Editing a minibinder against a DUF4145 domain-containing protein

The target is a DUF4145 domain-containing protein from Microbacteriaceae.

Target sequence: MKEGVASSDLPLEWYPRVGVAPTVDDVPVHIQRAAQEAYSSASVGNHMAAILMARTVIEASAKEKDILSGNLFTKINALKDASFIRPAIAEQAHEVRFAGNDMAHGDIDVAPDATDSEEILALMAEVLSEIFQGPARLERIRAKRNS

Starting binder: QIYPFKSKKDMKKYFKKLKKEAKKFEKKLPKNSKKRKEVESSIKALDLFFALNSEENFQIIAKYLKNLIKNA

The two are predicted to dock like this:
Amino acid sequence: MKEGVASSDLPLEWYPRVGVAPTVDDVPVHIQRAAQEAYSSASVGNHMAAILMARTVIEASAKEKDILSGNLFTKINALKDASFIRPAIAEQAHEVRFAGNDMAHGDIDVAPDATDSEEILALMAEVLSEIFQGPARLERIRAKRNS
Amino acid sequence: QIYPFKSKKDMKKYFKKLKKEAKKFEKKLPKNSKKRKEVESSIKALDLFFALNSEENFQIIAKYLKNLIKNA
């Protein structure tokens, strides 16, 4: 077997814990930066910043789809109503919103932990995949067929 | 202390001052320490929230960062 697999395979302890996005390709640059910084913040233990950035990523995503007015609750529902995200993904976006609201209104003595940020960043990744990455992939497939 | 800024210009001025103080504090911390990385991460977060005009998130992280600096 490949026990003690040579240095060609990275050890698991070299990977950041959950929260490393494989890619944020096909996401507008300003949103991509926010998502990357969310992962970077979580990797150094700044879980509060990571969660706040995840909320910002969701809001910026709505704005990118020309949903410019209303609070984040309204924007997420508008994303769903406009069919940019399925209801299940809207539920995940609302969990990210709720976690961010806790940061804004909660006691700062009760800080989020690594599990909190890992879960919230995973939900953020699902939302980005649905709004941007899935549609971009589909467009590339269709463009190749029509070429 | 942190109330809605009167303008983006006032927010920028506050941010420049806070960043300068945070970087001075950061240099006093051991390299690769967890606290130094957290200060650096908070500065990057402030850069981002300022660029996105997200005043609420900016103020939350600014308060957090000021507390990190004060407790040193």
């Amino acid at each position: 077997m490949k026990e003690g697999v040579a240095s060609s395979d990275l050890p698991l302890e070299w990977y950041p814990r959950v929260g490393v996005a494989p890619t944020v390709d096909d996401v507008p640059v300003h949103i991509q930066r926010a998502a990357q910084e969310a992962y970077s913040s979580a990797s150094v233990g700044n879980h509060m910043a990571a969660i706040l950035m995840a909320r910002t990523v969701i809001e910026a995503s709505a704005k990118e789809k020309d949903i410019l007015s209303g609070n984040l609750f309204t924007k997420i529902n508008a994303l769903k109503d406009a069919s940019f995200i399925r209801p299940a993904i809207a539920e995940q976006a609302h969990e990210v919103r709720f976690a961010g609201n806790d940061m804004a209104h909660g006691d700062i003595d009760v800080a989020p932990d690594a599990t909190d940020s890992e879960e919230i960043l995973a939900l953020m990744a699902e939302v980005l995949s649905e709004i941007f990455q899935g549609p971009a992939r589909l467009e590339r497939i269709r463009a190749k067929r029509n070429s | 202390q942190i109330y809605p800024f009167k303008s983006k210009k006032d927010m920028k001025k506050y941010f420049k001052k806070l960043k300068k103080e945070a970087k001075k504090f950061e240099k006093k911390l051991p390299k690769n320490s967890k606290k130094r990385k957290e200060v650096e991460s908070s500065i990057k977060a402030l850069d981002l929230f300022f660029a996105l005009n997200s005043e609420e998130n900016f103020q939350i992280i600014a308060k957090y960062l000021k507390n990190l600096i004060k407790n040193a």

Nothing was measured: all structures and effects on binding are computed predictions.

The first mutant was S41Q, in the binder's second helix, where the serine hydrogen-bonded to target S41 and N46. In the model, the edit appeared to impair binding severely. No reliable pose emerged, so new contacts could not be read, but this polar site may need a side chain as small as serine. The starting design remained the parent, the best design so far.

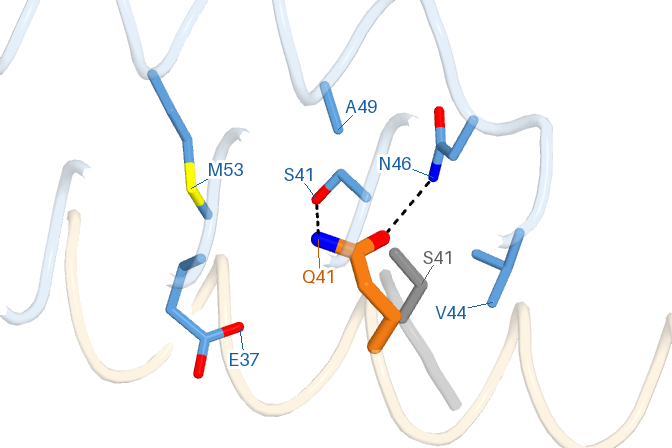
S41Q near target S41, V44 and N46, with the old side chain gray, the new one orange and target residues blue. Here and below, any dashes link polar atoms that lie close in one sampled model; only those that persist from model to model count as bonds in the text.

L48D, in the same helix, replaced a leucine resting against target M53. The predicted effect on affinity was detrimental. The aspartate still touched M53 but brought a negative charge close to target E37. Repulsion probably outweighed the contacts gained elsewhere, and the edit was dropped.

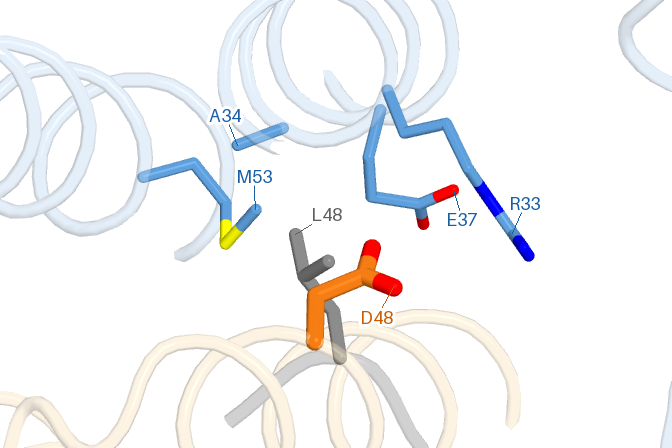
L48D with target R33, A34, E37 and M53.

A45P changed a second-helix alanine that only grazed target A49 and M53. Predicted affinity stood below the parent's. The proline packed against target E37 and M53, and binder K44 gained a salt bridge to that glutamate. However, proline cannot donate a backbone hydrogen bond and may have strained the helix. Alanine stayed.

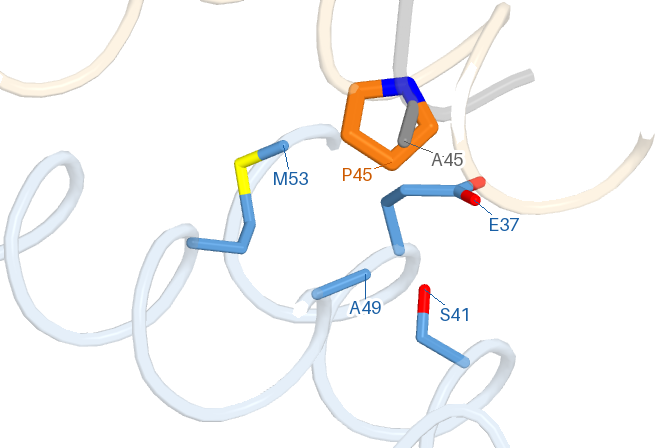
A45P with target E37, A49 and M53.

L48Y put an aromatic ring in place of the leucine touching target M53. The edit was predicted to be about neutral for affinity. Tyrosine kept that contact and also reached target A34, which apparently added little. The parent was unchanged.

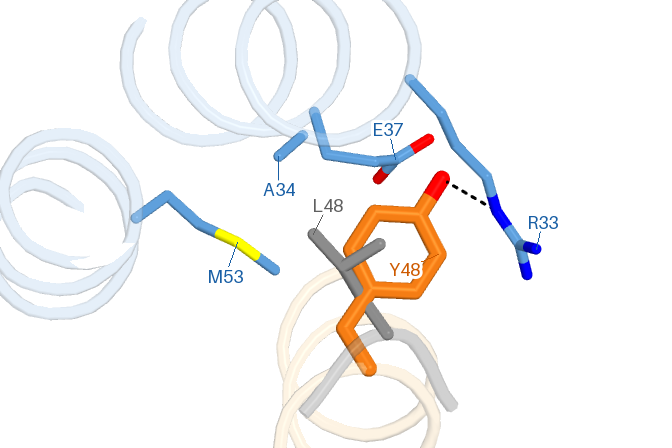
L48Y with target R33, A34, E37 and M53.

E38H replaced a second-helix glutamate that made only marginal contact with target N46. The predicted change in binding was a large increase. Histidine lay against the target's loop residues G45 and N46, hydrogen-bonding to the G45 backbone, while its own backbone bonded to N46. Farther along, binder L48 gained contact with target E37, and binder L52 with target H30 and T56. A ring that both packs and hydrogen-bonds probably suits the exposed backbone of this loop. This mutant became the parent.

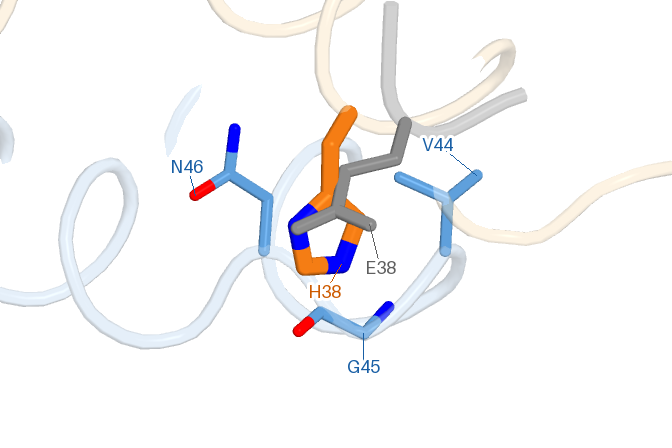
E38H with target V44, G45 and N46.

S41T added a methyl group to the binder serine that bonded to target S41 and N46. Binding-wise, the mutant was predicted to be greatly impaired. Threonine kept the bond to N46 and packed against target S41 and V44, but lost the bond to target S41. As with glutamine, the site seemed to have little room for more than serine, which was retained.

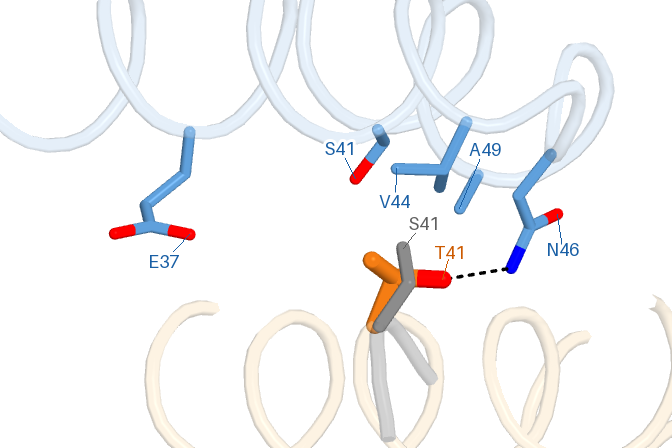
S41T with target S41, V44 and N46.

F49Y added a hydroxyl to a second-helix phenylalanine seated against target L52, M53 and T56. Modeling suggested much weaker binding. Tyrosine kept those contacts and bonded to the M53 backbone, but binder S41 lost its bond to target S41, and binder S54 its packing on target T56. Accommodating a polar group in this largely nonpolar patch may have shifted the binder. The edit was discarded.

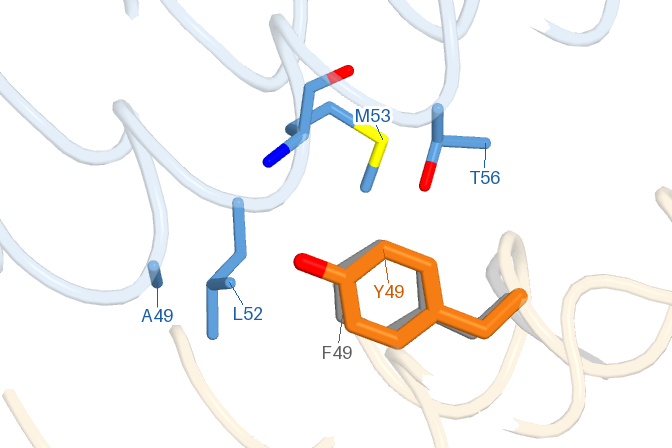
F49Y with target L52, M53 and T56.

E56R reversed the charge of a third-helix glutamate that formed a salt bridge with target R55. The expected effect on affinity was unfavorable. The arginine touched target A104 but sat near the equally positive R55, and binder H38 lost its hold on target G45. Charge repulsion was a likely cause, and glutamate stayed.

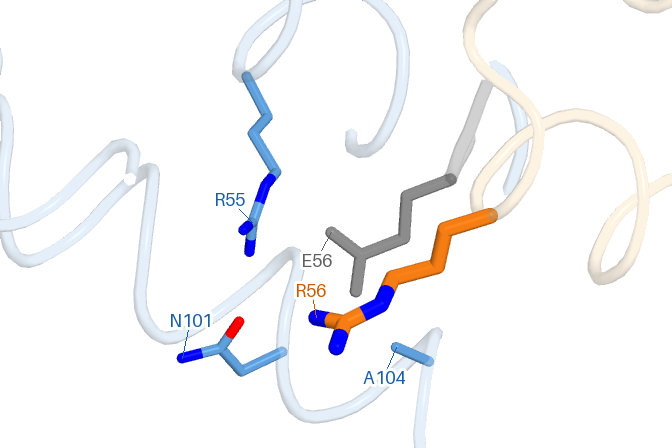
E56R with target R55 and A104.

I60Y replaced a third-helix isoleucine nestled against target L52 and A104. Predicted affinity fell far below the parent's. Tyrosine touched A104 and bonded to its backbone but no longer packed on target L52, and the binder also lost contacts with target H30 and T56. The ring probably fitted poorly where an aliphatic chain had sat, so it was not kept.

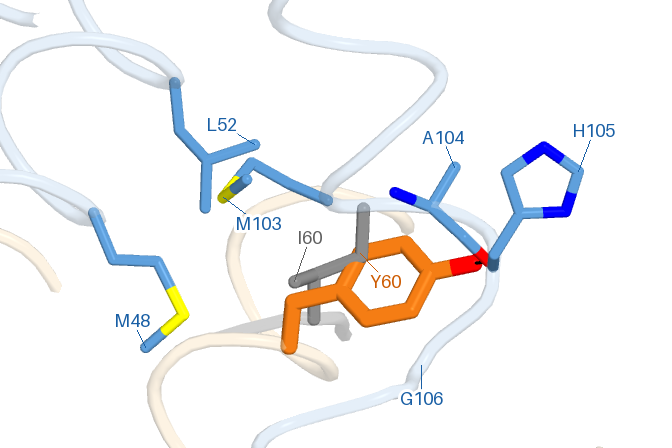
I60Y with target L52, M103 and A104.

L48F changed the leucine that, in this parent, touched target R33, E37 and M53. The model marked it as strongly affinity-reducing. Phenylalanine lost R33, while binder H38 came away from target G45 and binder F49 from target T56. The ring may have displaced the helix, although tyrosine had been tolerated in the earlier parent, so size alone is an incomplete explanation. The parent stood.

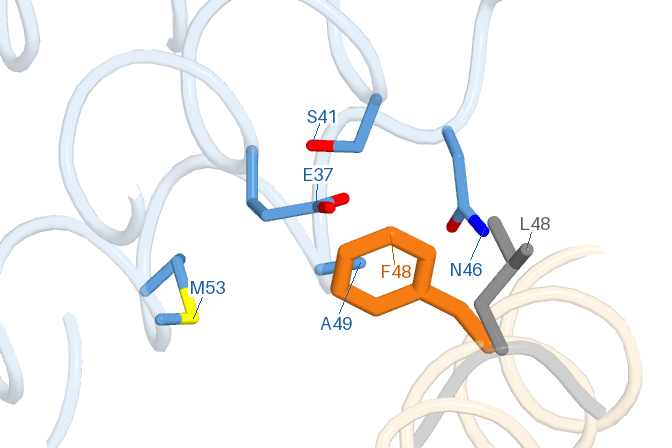
L48F with target E37 and M53, the old binder laid onto the new pose.

F49P replaced the ring that contacted target L52, M53 and T56. The computed change in binding was a steep decrease. The model could not place the binder with confidence. Proline probably both removed important packing and disturbed the helix, and the edit was dropped.

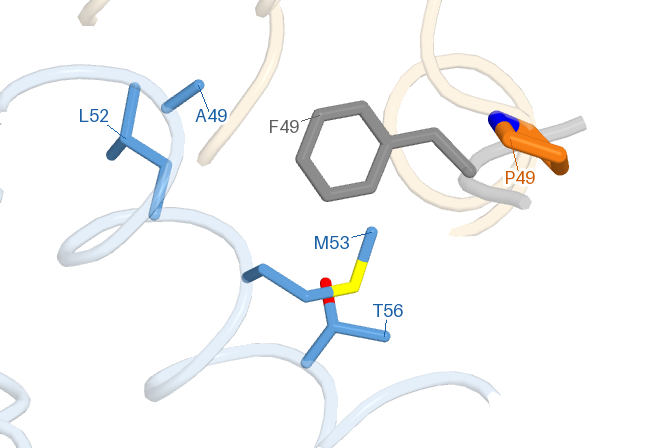
F49P with target L52, M53 and T56.

L48V shortened the leucine lying against target R33, E37 and M53. In terms of predicted binding, the mutant was improved. Valine kept those contacts and added target A34, though binder K44 no longer packed on target E37. A compact, uncharged side chain may sit more snugly against this target helix. The mutant, carrying E38H/L48V, became the parent.

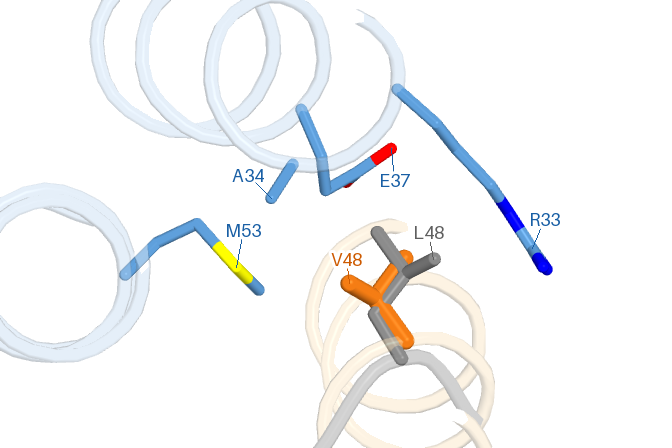
L48V with target R33, A34, E37 and M53.

K44R exchanged a second-helix lysine that now scarcely reached target E37. As modeled, it left binding essentially unaffected. Arginine packed against E37, formed a salt bridge with it and bonded to target S40. Such polar contacts may barely repay the cost of shedding water and immobilizing a long side chain. Lysine was retained.

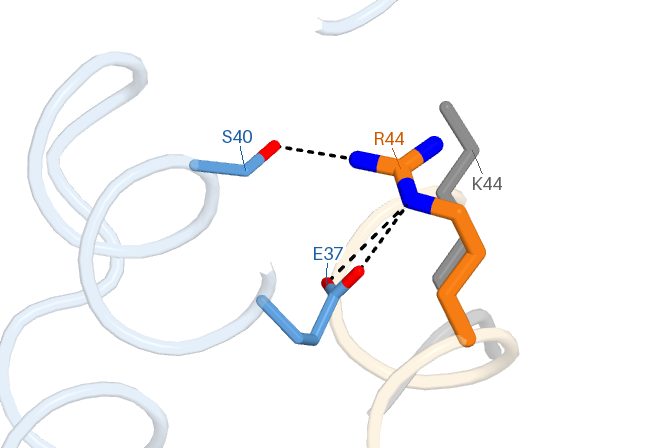
K44R with target E37 and S40.

S54T altered the loop between the binder's second and third helices, where serine touched and hydrogen-bonded to target T56. The predicted effect on affinity was harmful. Threonine kept the packing but lost the bond, perhaps because its methyl group turned the hydroxyl away. The edit was not carried forward.

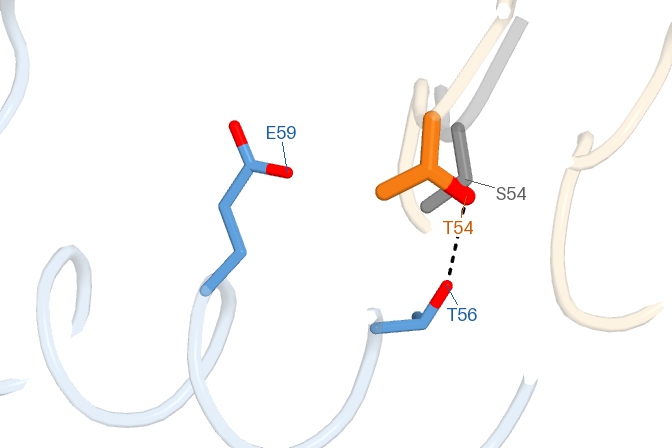
S54T with target T56 and E59.

I60L swapped the isoleucine against target L52 and A104 for its isomer. Expected affinity stood about level with the parent's. Leucine kept both contacts, suggesting that an aliphatic chain of this size matters more than its branching. Isoleucine stayed.

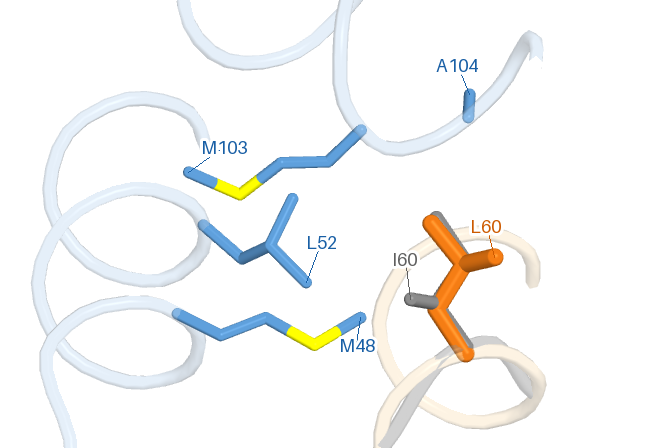
I60L with target L52, M103 and A104.

A51L enlarged a second-helix alanine that just brushed target R33. The prediction classed it as roughly affinity-neutral. Leucine made hardly more contact, so this position probably lies at the margin of the interface. The parent was kept.

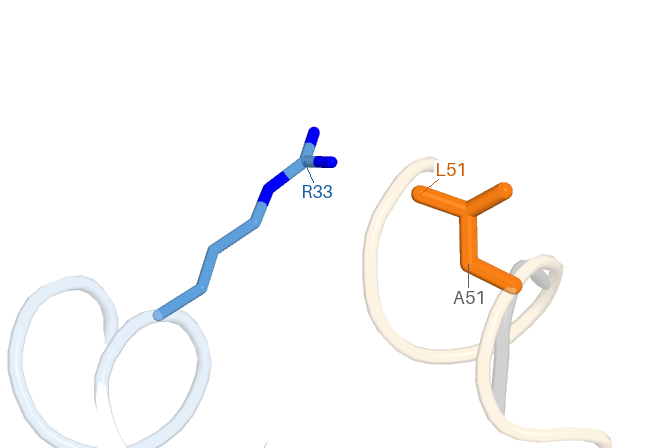
A51L with target R33.

E56Y replaced the glutamate paired with target R55 by an uncharged ring. Almost no change in binding was predicted. Tyrosine gave up the salt bridge and packed on target A104. The bridge thus seemed replaceable, which supports repulsion as the trouble with arginine here. The edit was not adopted.

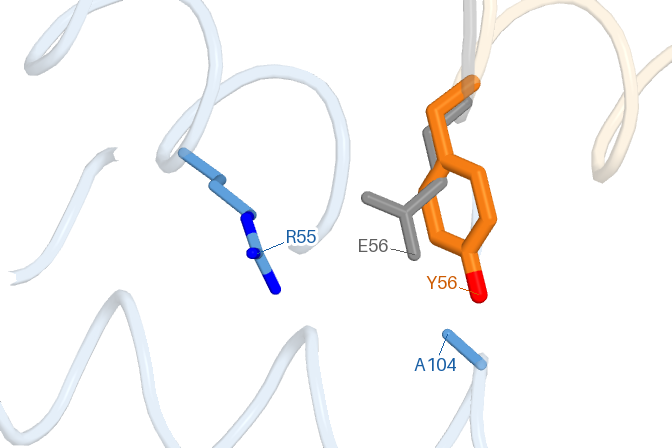
E56Y with target R55 and A104.

F49W enlarged the ring against target L52, M53 and T56. Binding-wise, the mutant was predicted to be impaired. Tryptophan kept that packing and bonded to T56, but binder L52 lost its contact with that threonine and binder S54 its hydrogen bond. The new bond apparently came at the neighbors' expense, and phenylalanine stayed.

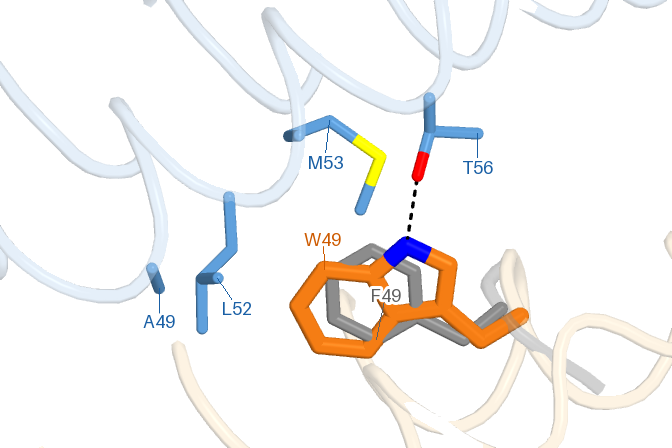
F49W with target L52, M53 and T56.

F49Y was tried again, now beside binder V48, replacing the phenylalanine that touched target L52, M53 and T56. In the model, it appeared to weaken binding greatly. Tyrosine again bonded to the M53 backbone, and this time lost contact with target L52. Since the larger tryptophan did less harm, the hydroxyl's placement was a likelier cause than bulk alone. The edit was rejected.

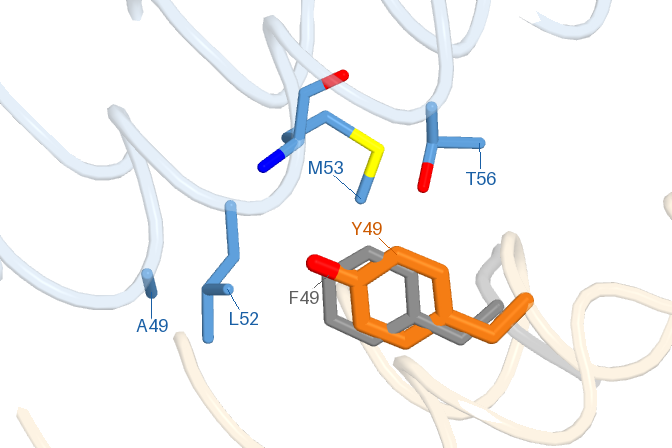
F49Y with target A49, L52, M53 and T56.

The best design overall carried E38H/L48V. It was predicted to bind far better than the starting design, with a confidently modeled interface.

Final binder: QIYPFKSKKDMKKYFKKLKKEAKKFEKKLPKNSKKRKHVESSIKALDVFFALNSEENFQIIAKYLKNLIKNA

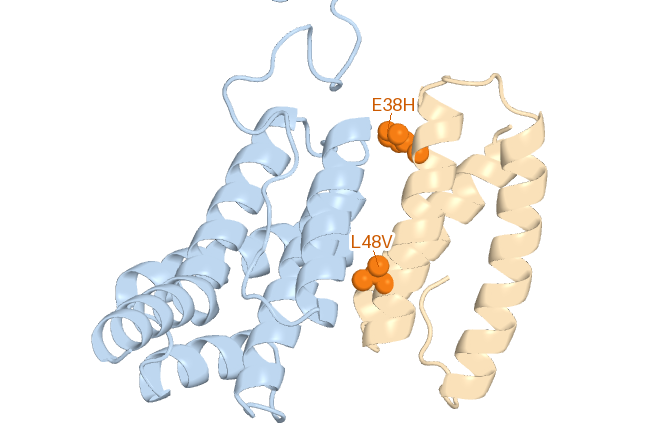
The final complex, with the target pale blue, the binder pale orange and the changed side chains as orange spheres.

The predictions favor a binder that combines close polar contacts at the target's G45–N46 loop with nonpolar packing along the following helix. At the loop, they favor histidine at binder position 38 and serine at 41, with binder S42 also bonding to target N46. Along the helices, they favor a compact valine at binder position 48, phenylalanine at 49 against target L52, M53 and T56, and isoleucine or leucine at 60. Serine is preferred at binder position 54 for its bond to target T56. Binder K37, L52, N57, I61 and Y64 also contribute contacts, but were never varied.

The predictions disfavor enlarging binder S41, putting proline at 45 or 49, and placing polar-bearing rings at 49 or tyrosine at 60. They also disfavor phenylalanine at binder position 48, a negative charge there beside target E37, and a positive charge at 56 beside target R55. New hydrogen bonds and salt bridges did not by themselves raise predicted affinity, and several came with the loss of existing contacts.